A tryptophan on a β-strand marks this site on the target, a PaaI family thioesterase from Microvirga. The site also takes in neighboring strands, a loop rich in threonine and the start of the target's chain. The binder is a 70-residue minibinder.

Target sequence: MSETLINNPFIDLLGVQIEHWDDGYVRARLNLQADHQNRSGVVHGGILTTLLDHVGSFSGLYCTTPGHARFCVTLSLTCNFVGQSKSGSIVAAGRRTAGGRNIYFAQSGILDLAGSVLATGTSVHRYRKGSENPQGVPVNLSDPTLSS

Starting binder: MRVSPEDLTPAEREALKSMIRESLEHLKKKPGVRILNVALYRDEEGLAMVVHFVTENGRVRQLVPERPKQ

Predicted starting complex, target first:
Amino acid sequence: MSETLINNPFIDLLGVQIEHWDDGYVRARLNLQADHQNRSGVVHGGILTTLLDHVGSFSGLYCTTPGHARFCVTLSLTCNFVGQSKSGSIVAAGRRTAGGRNIYFAQSGILDLAGSVLATGTSVHRYRKGSENPQGVPVNLSDPTLSS
Amino acid sequence: MRVSPEDLTPAEREALKSMIRESLEHLKKKPGVRILNVALYRDEEGLAMVVHFVTENGRVRQLVPERPKQ
């Protein structure tokens, strides 16, 4: 039995929870807290931007090779902010729509629980060295917070 | 090579049941775990399983159970 940490801790600080992840698709949820909001109680645009980048990136990073992961950098992200949410949960989804060996394209969106669109994104990502291979690259297996 | 559950031999189905049971017992010990996906694949040693899950702090992890002898 082996266990490997896949993502970095920055997204953990925001409280983002991935709910589903497969090849070409990821869905995540964020339960809104005061830290995500401006003084009027509206979600900061930077939070929405971070979510769109995250699900856009993850849509191309699914990897089933044991002890491996895939990594990328975002080359561009275009966001449209089309709605507001002050409370409750928001759901983000990303889908890889196209790509070549080194670069992939993603579309993303954020909805509230009523199904209203809050934001949309279109992004381009480049695989880091080795991650252009679907088998990805080895990652560090140790994590002091997990015991076998 | 990734495989579908419908394509498993009887022996592979028994191996899968063992790996599922071991994975669930392991994950039950962790607070707030949610399974994201389960993938099956074959290699030179036989059927294997990879589980992606998230812990309550939002970290995404990969679990690979030990294969029973096949």

All structures and binding effects here are computed, and none comes from an experiment.

In the starting model, the binder's third strand pairs with the target's backbone at S2, T4 and I6. Its first two strands reach the target's tryptophan, W21, and the loop from Y62 to P66, while its first helix lies beside the target's M1 and E3. Each step mutates the binder and compares the result with the reference, the best design up to that point.

## Step 1: Position 66

What does E66D do, shortening an acidic side chain in the binder's tail? It is predicted to be neutral, so the reference stays. Aspartate hydrogen-bonds to the backbone of the target's M1 just as glutamate does, which suggests that either length can reach. Elsewhere, the binder's R59 picks up a contact with the target's S148, without evident benefit.

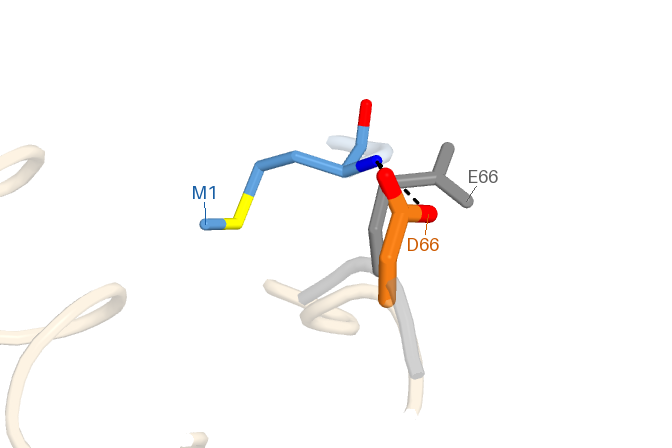
E66D beside the target's M1, with the old side chain in gray, the new one in orange and target residues in blue. In every panel, a dashed line is a polar contact in that particular model; some don't hold up in repeat predictions, and the text doesn't count them.

## Step 2: Position 60

How does V60I, which adds a carbon on the binder's third strand, affect binding? The predicted effect is positive, and this design becomes the reference.

Valine sits against the target's I6, N7, I18 and W21. Isoleucine keeps these neighbors and the backbone pairing with I6, and also reaches the target's F58. Hydrogen bonds from the binder's backbone at positions 60 and 56 to the target's N7 and Q17, respectively, drop out. Fuller packing of a largely hydrophobic pocket probably outweighs those losses.

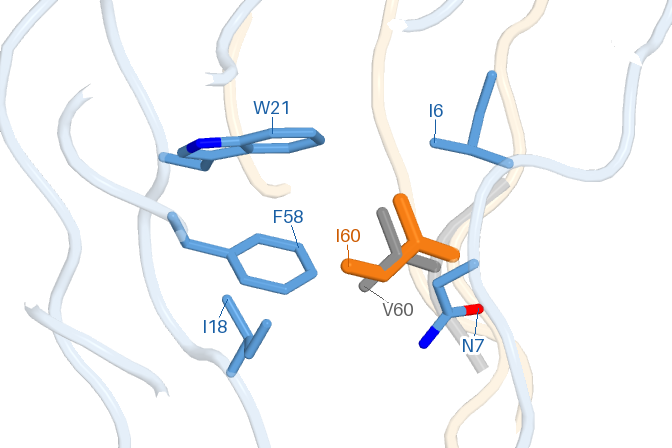
V60I among the target's I6, N7, I18, W21 and F58.

## Step 3: Position 36

What follows from L36F, an aromatic ring on the binder's first strand? The mutation is predicted to be deleterious and is set aside.

Leucine lies along the target's I18 to W21, with its backbone hydrogen-bonded to H20. Phenylalanine loses touch with H20. The binder's N37 also loses hydrogen bonds to the target's W21 and D22, and the binder's R2 loses its salt bridge to D22. New contacts with the target's Q17 and P66 do not make up for this. The bulkier ring seems to disturb the fit along this edge.

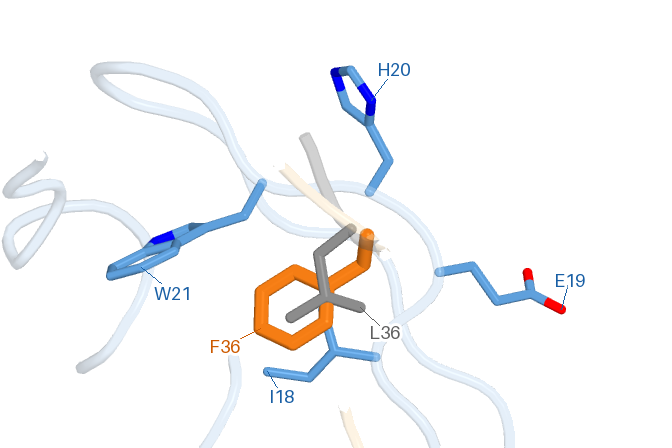
L36F against the target's I18, E19, H20 and W21.

## Step 4: Position 52

How does H52Q fare on the binder's second strand? Its predicted effect is strongly negative, and the reference is unchanged.

Histidine rests against the target's W21 and Y62 and hydrogen-bonds to the backbone of C63. Glutamine can form hydrogen bonds but has no ring to set against those aromatic side chains. That is a plausible cause, though the variant cannot be placed reliably enough to confirm it.

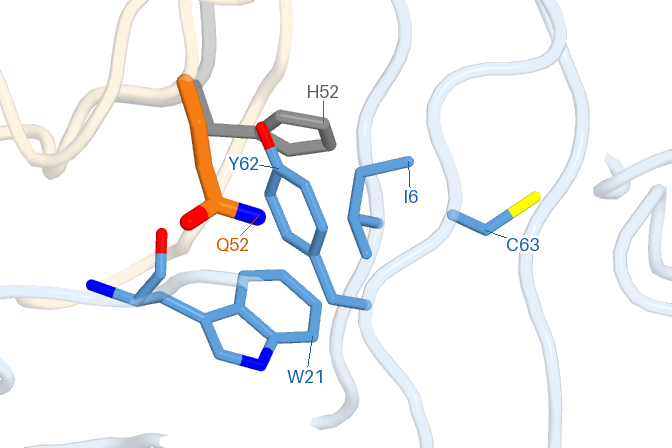
H52Q laid onto the earlier design's pose, near the target's I6, W21, Y62 and C63.

## Step 5: Position 66

What does E66D do now that the binder carries I60? Again it is predicted to be neutral, and E66 stays. Both acids hydrogen-bond to the backbone of the target's M1, so the shorter one appears to offer the same interaction and nothing more.

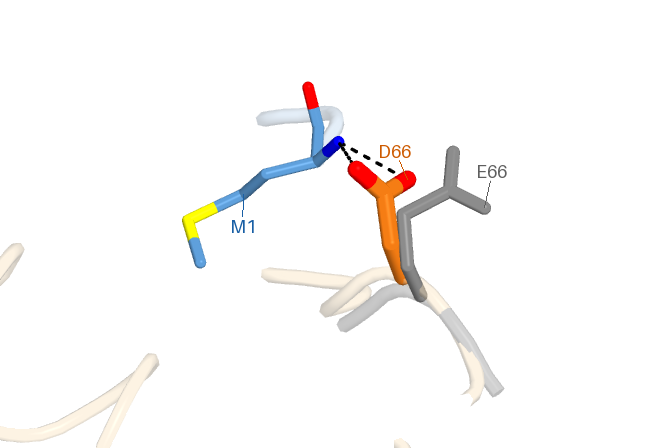
E66D next to the target's M1.

## Step 6: Position 35

What happens with I35W, which puts the largest side chain on the binder's first strand? It is predicted to be strongly deleterious and is discarded.

Isoleucine only grazes the target's E19, and the variant has no dependable bound model, so interface contacts do not explain the result. Tryptophan may disrupt the binder's own packing.

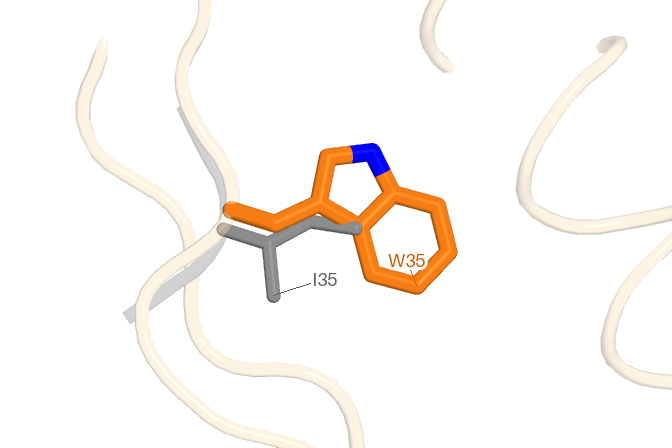
I35W, with no target residue close enough to be drawn.

## Step 7: Position 26

And H26M, in the binder's first helix? The predicted effect is large and negative, so histidine is retained.

H26 leans on the target's M1 and hydrogen-bonds to E3. Methionine could supply nonpolar contact, but it has no good donor for a carboxylate. Losing that bond may be the cause, although the variant's position on the target is too uncertain to tell.

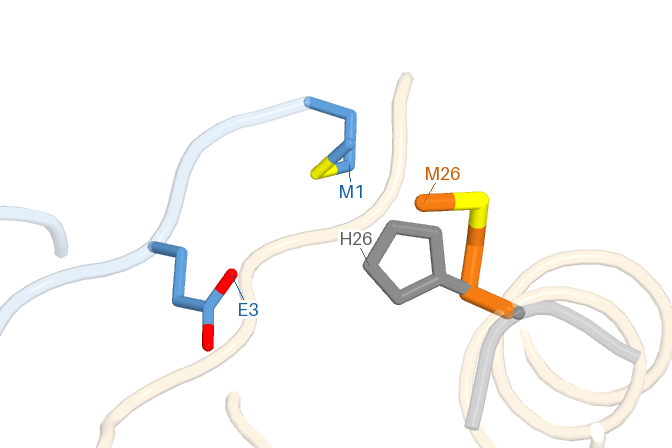
H26M near the target's M1 and E3.

## Step 8: Position 41

What comes of Y41L, trading a ring for a smaller aliphatic group on the binder's first strand? This mutation is predicted to be beneficial and joins I60 in the reference.

Tyrosine by now only brushes the target's T64 and P66. Leucine settles against T64, while the binder's R34 gives up contact with the target's E19. A compact hydrophobic side chain probably fits this threonine better than a long, rigid ring does.

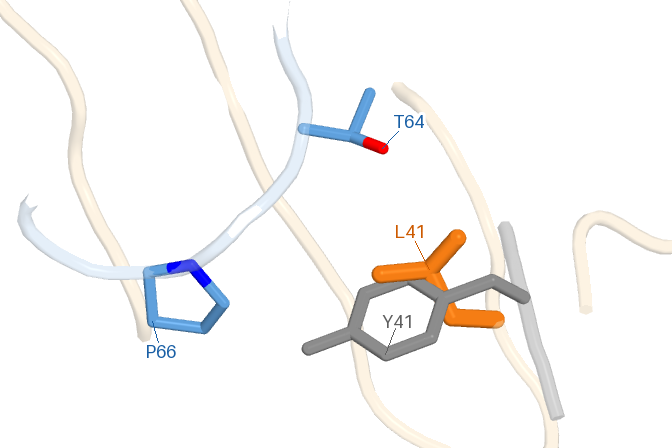
Y41L beside the target's T64 and P66.

## Step 9: Position 59

What is the effect of R59G, which removes a side chain from the loop before the binder's third strand? The prediction is positive, and G59 is carried forward.

Arginine forms a salt bridge with the target's D12 and touches L5 and S148. Glycine instead hydrogen-bonds to D12 through its backbone. The binder's L36 now pairs backbone to backbone with the target's W21, and the binder's N37 and H52 gain packing against W21 and I6, respectively. Some packing on the target's H20 and T64 is lost. Glycine's small size and flexibility may let the binder seat more snugly, a gain that can exceed the value of a salt bridge.

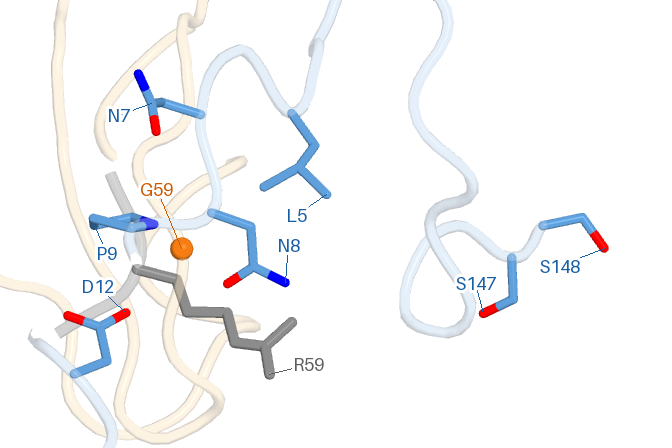
R59G with nearby target residues, including L5, D12 and S148.

## Step 10: Position 2

How does the design respond to R2Y, near the start of the binder? The change is predicted to be deleterious, and the reference keeps arginine.

R2 forms a salt bridge with the target's D22. Tyrosine instead touches and hydrogen-bonds to the target's T64, which the binder's H52 now contacts too. These additions apparently fail to replace the charge pairing at an acidic patch.

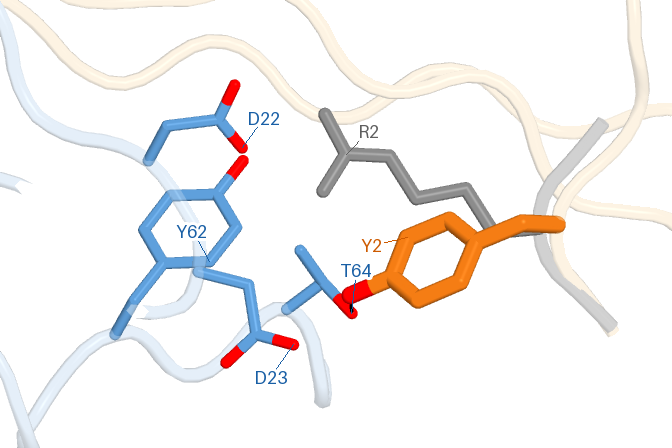
R2Y near the target's D22, D23, Y62 and T64.

## Step 11: Position 53

What about F53M, on the binder's second strand? A strongly negative effect is predicted, and the mutation is dropped.

Phenylalanine lies against the target's E3, and no trustworthy arrangement emerges with methionine. That contact hardly accounts for so large an effect. The rigid ring may also support the binder's fold in a way that a flexible chain cannot.

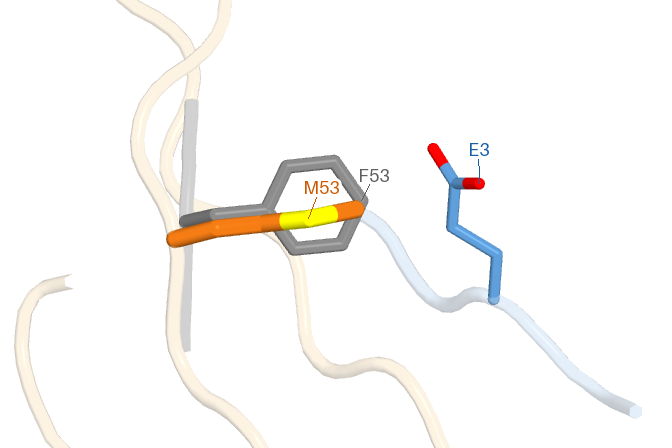
F53M beside the target's E3.

## Step 12: Position 41

Where does L41S lead, making this first-strand side chain small and polar? It is predicted to be strongly deleterious, so L41 remains.

Serine gives up leucine's contact with the target's T64 and scarcely reaches P66. Farther away, the binder's L36 loses its backbone bonds to the target's H20 and W21, and the binder's R2 parts from D22. The binder's R34 and A39 gain contacts with the target's E19 and T64, respectively, but do not compensate. Taken with tyrosine, this suggests that the position needs a medium-sized hydrophobic group.

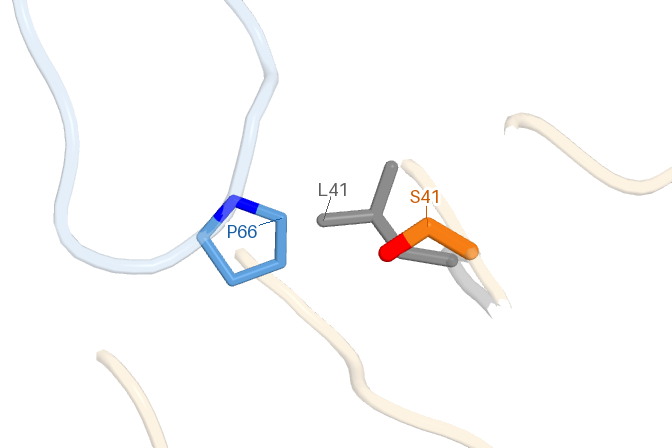
L41S near the target's P66, with the old binder laid onto the new pose.

## Step 13: Position 52

How does H52N, a short amide on the binder's second strand, compare? It is predicted to be highly deleterious and is not kept.

In this reference, histidine touches the target's I6, W21 and Y62 and bonds to the backbone of C63. Asparagine, like glutamine, leaves the complex without a reliable model. With amides of both lengths faring badly, the likely requirement is histidine's combination of a flat ring and hydrogen bonding.

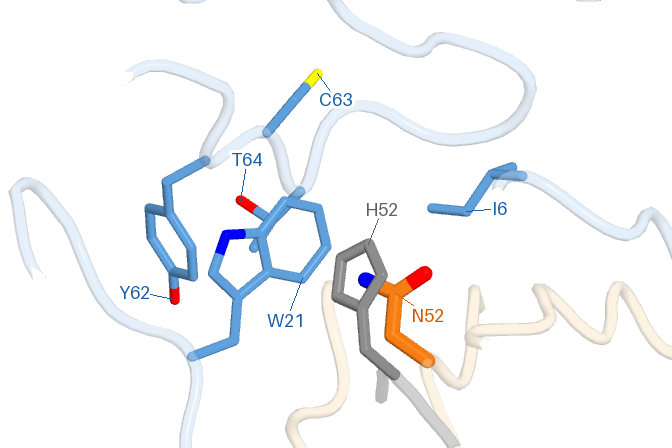
H52N among the target's I6, W21, Y62, C63 and T64.

## Step 14: Position 66

What does E66V do, making this position in the binder's tail nonpolar? The predicted effect is sharply negative, and glutamate stays.

Glutamate and aspartate both hydrogen-bond to the backbone of the target's M1, which valine's side chain cannot do. The carboxylate therefore seems to matter more than its reach, though the variant's binding mode is unresolved.

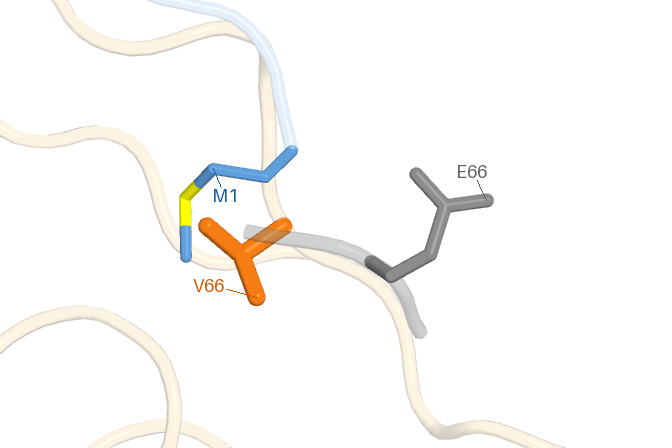
E66V laid onto the earlier design's pose, beside the target's M1.

## Step 15: Position 22

What changes with E22D, a shorter acid in the binder's first helix? It is predicted to be neutral, leaving the reference as it is.

Glutamate rests against the target's M1, whereas aspartate only just reaches it. The binder's A39 also regains contact with the target's T64. Either the M1 contact contributes little here or the two changes offset each other.

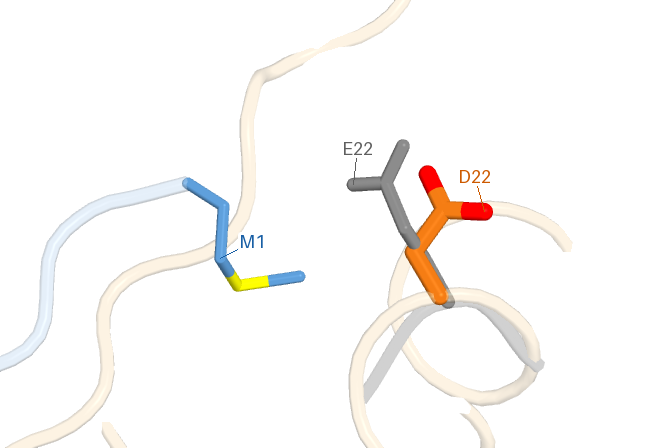
E22D next to the target's M1.

## Step 16: Position 64

How does V64I play out on the binder's third strand? The predicted effect is neutral, and valine is kept.

Both residues pair with the backbone of the target's S2 and sit against P66. Both are β-branched and suit a strand, and here the extra carbon finds no new partner.

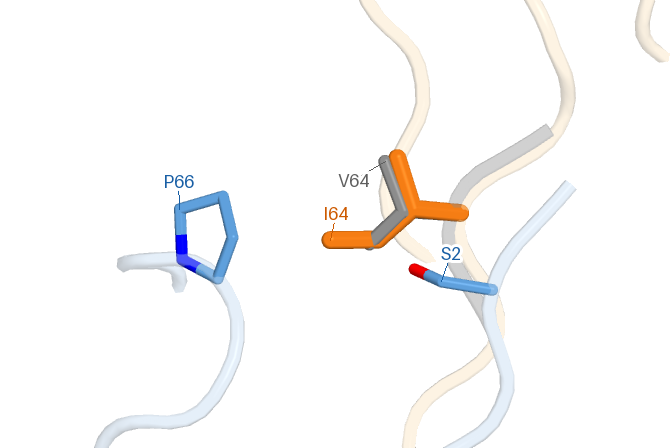
V64I with the target's S2 and P66.

## What the target wants

The best design carries Y41L+R59G+V60I and is predicted to be a large improvement over the start, with a confidently modelled interface.

Final binder: MRVSPEDLTPAEREALKSMIRESLEHLKKKPGVRILNVALLRDEEGLAMVVHFVTENGGIRQLVPERPKQ

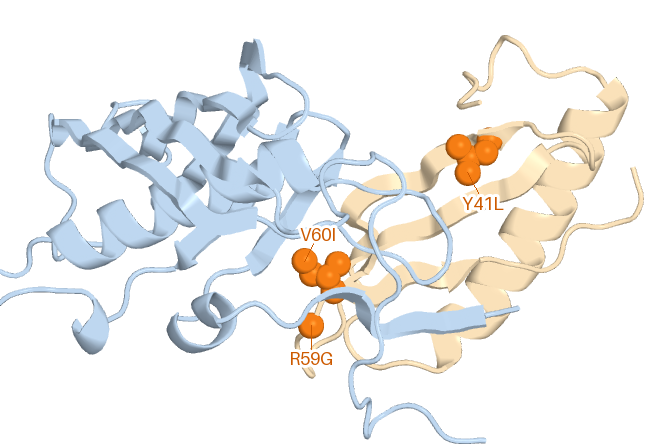
The whole final complex, with the target in pale blue, the binder in pale orange and the side chains that differ from the start as orange spheres.

The predictions favor a binder strand paired with the target's S2 to N7, with isoleucine at binder position 60 filling the pocket lined by the target's I6, I18, W21 and F58. They favor glycine just before it at 59, and histidine at 52 against the target's W21 and Y62. Leucine is preferred both at 36, along the target's I18 to W21, and at 41, against T64.

Around this core, the models favor the binder's R2 opposite the target's D22, the binder's H26 and F53 beside the target's E3, and either acid at 66 for the backbone of the target's M1. Binder positions 22 and 64 tolerate the conservative changes tried. The predictions argue against larger aromatics at 35 and 36, amides at 52, methionine at 26 or 53, tyrosine at 2, serine or tyrosine at 41, and valine at 66.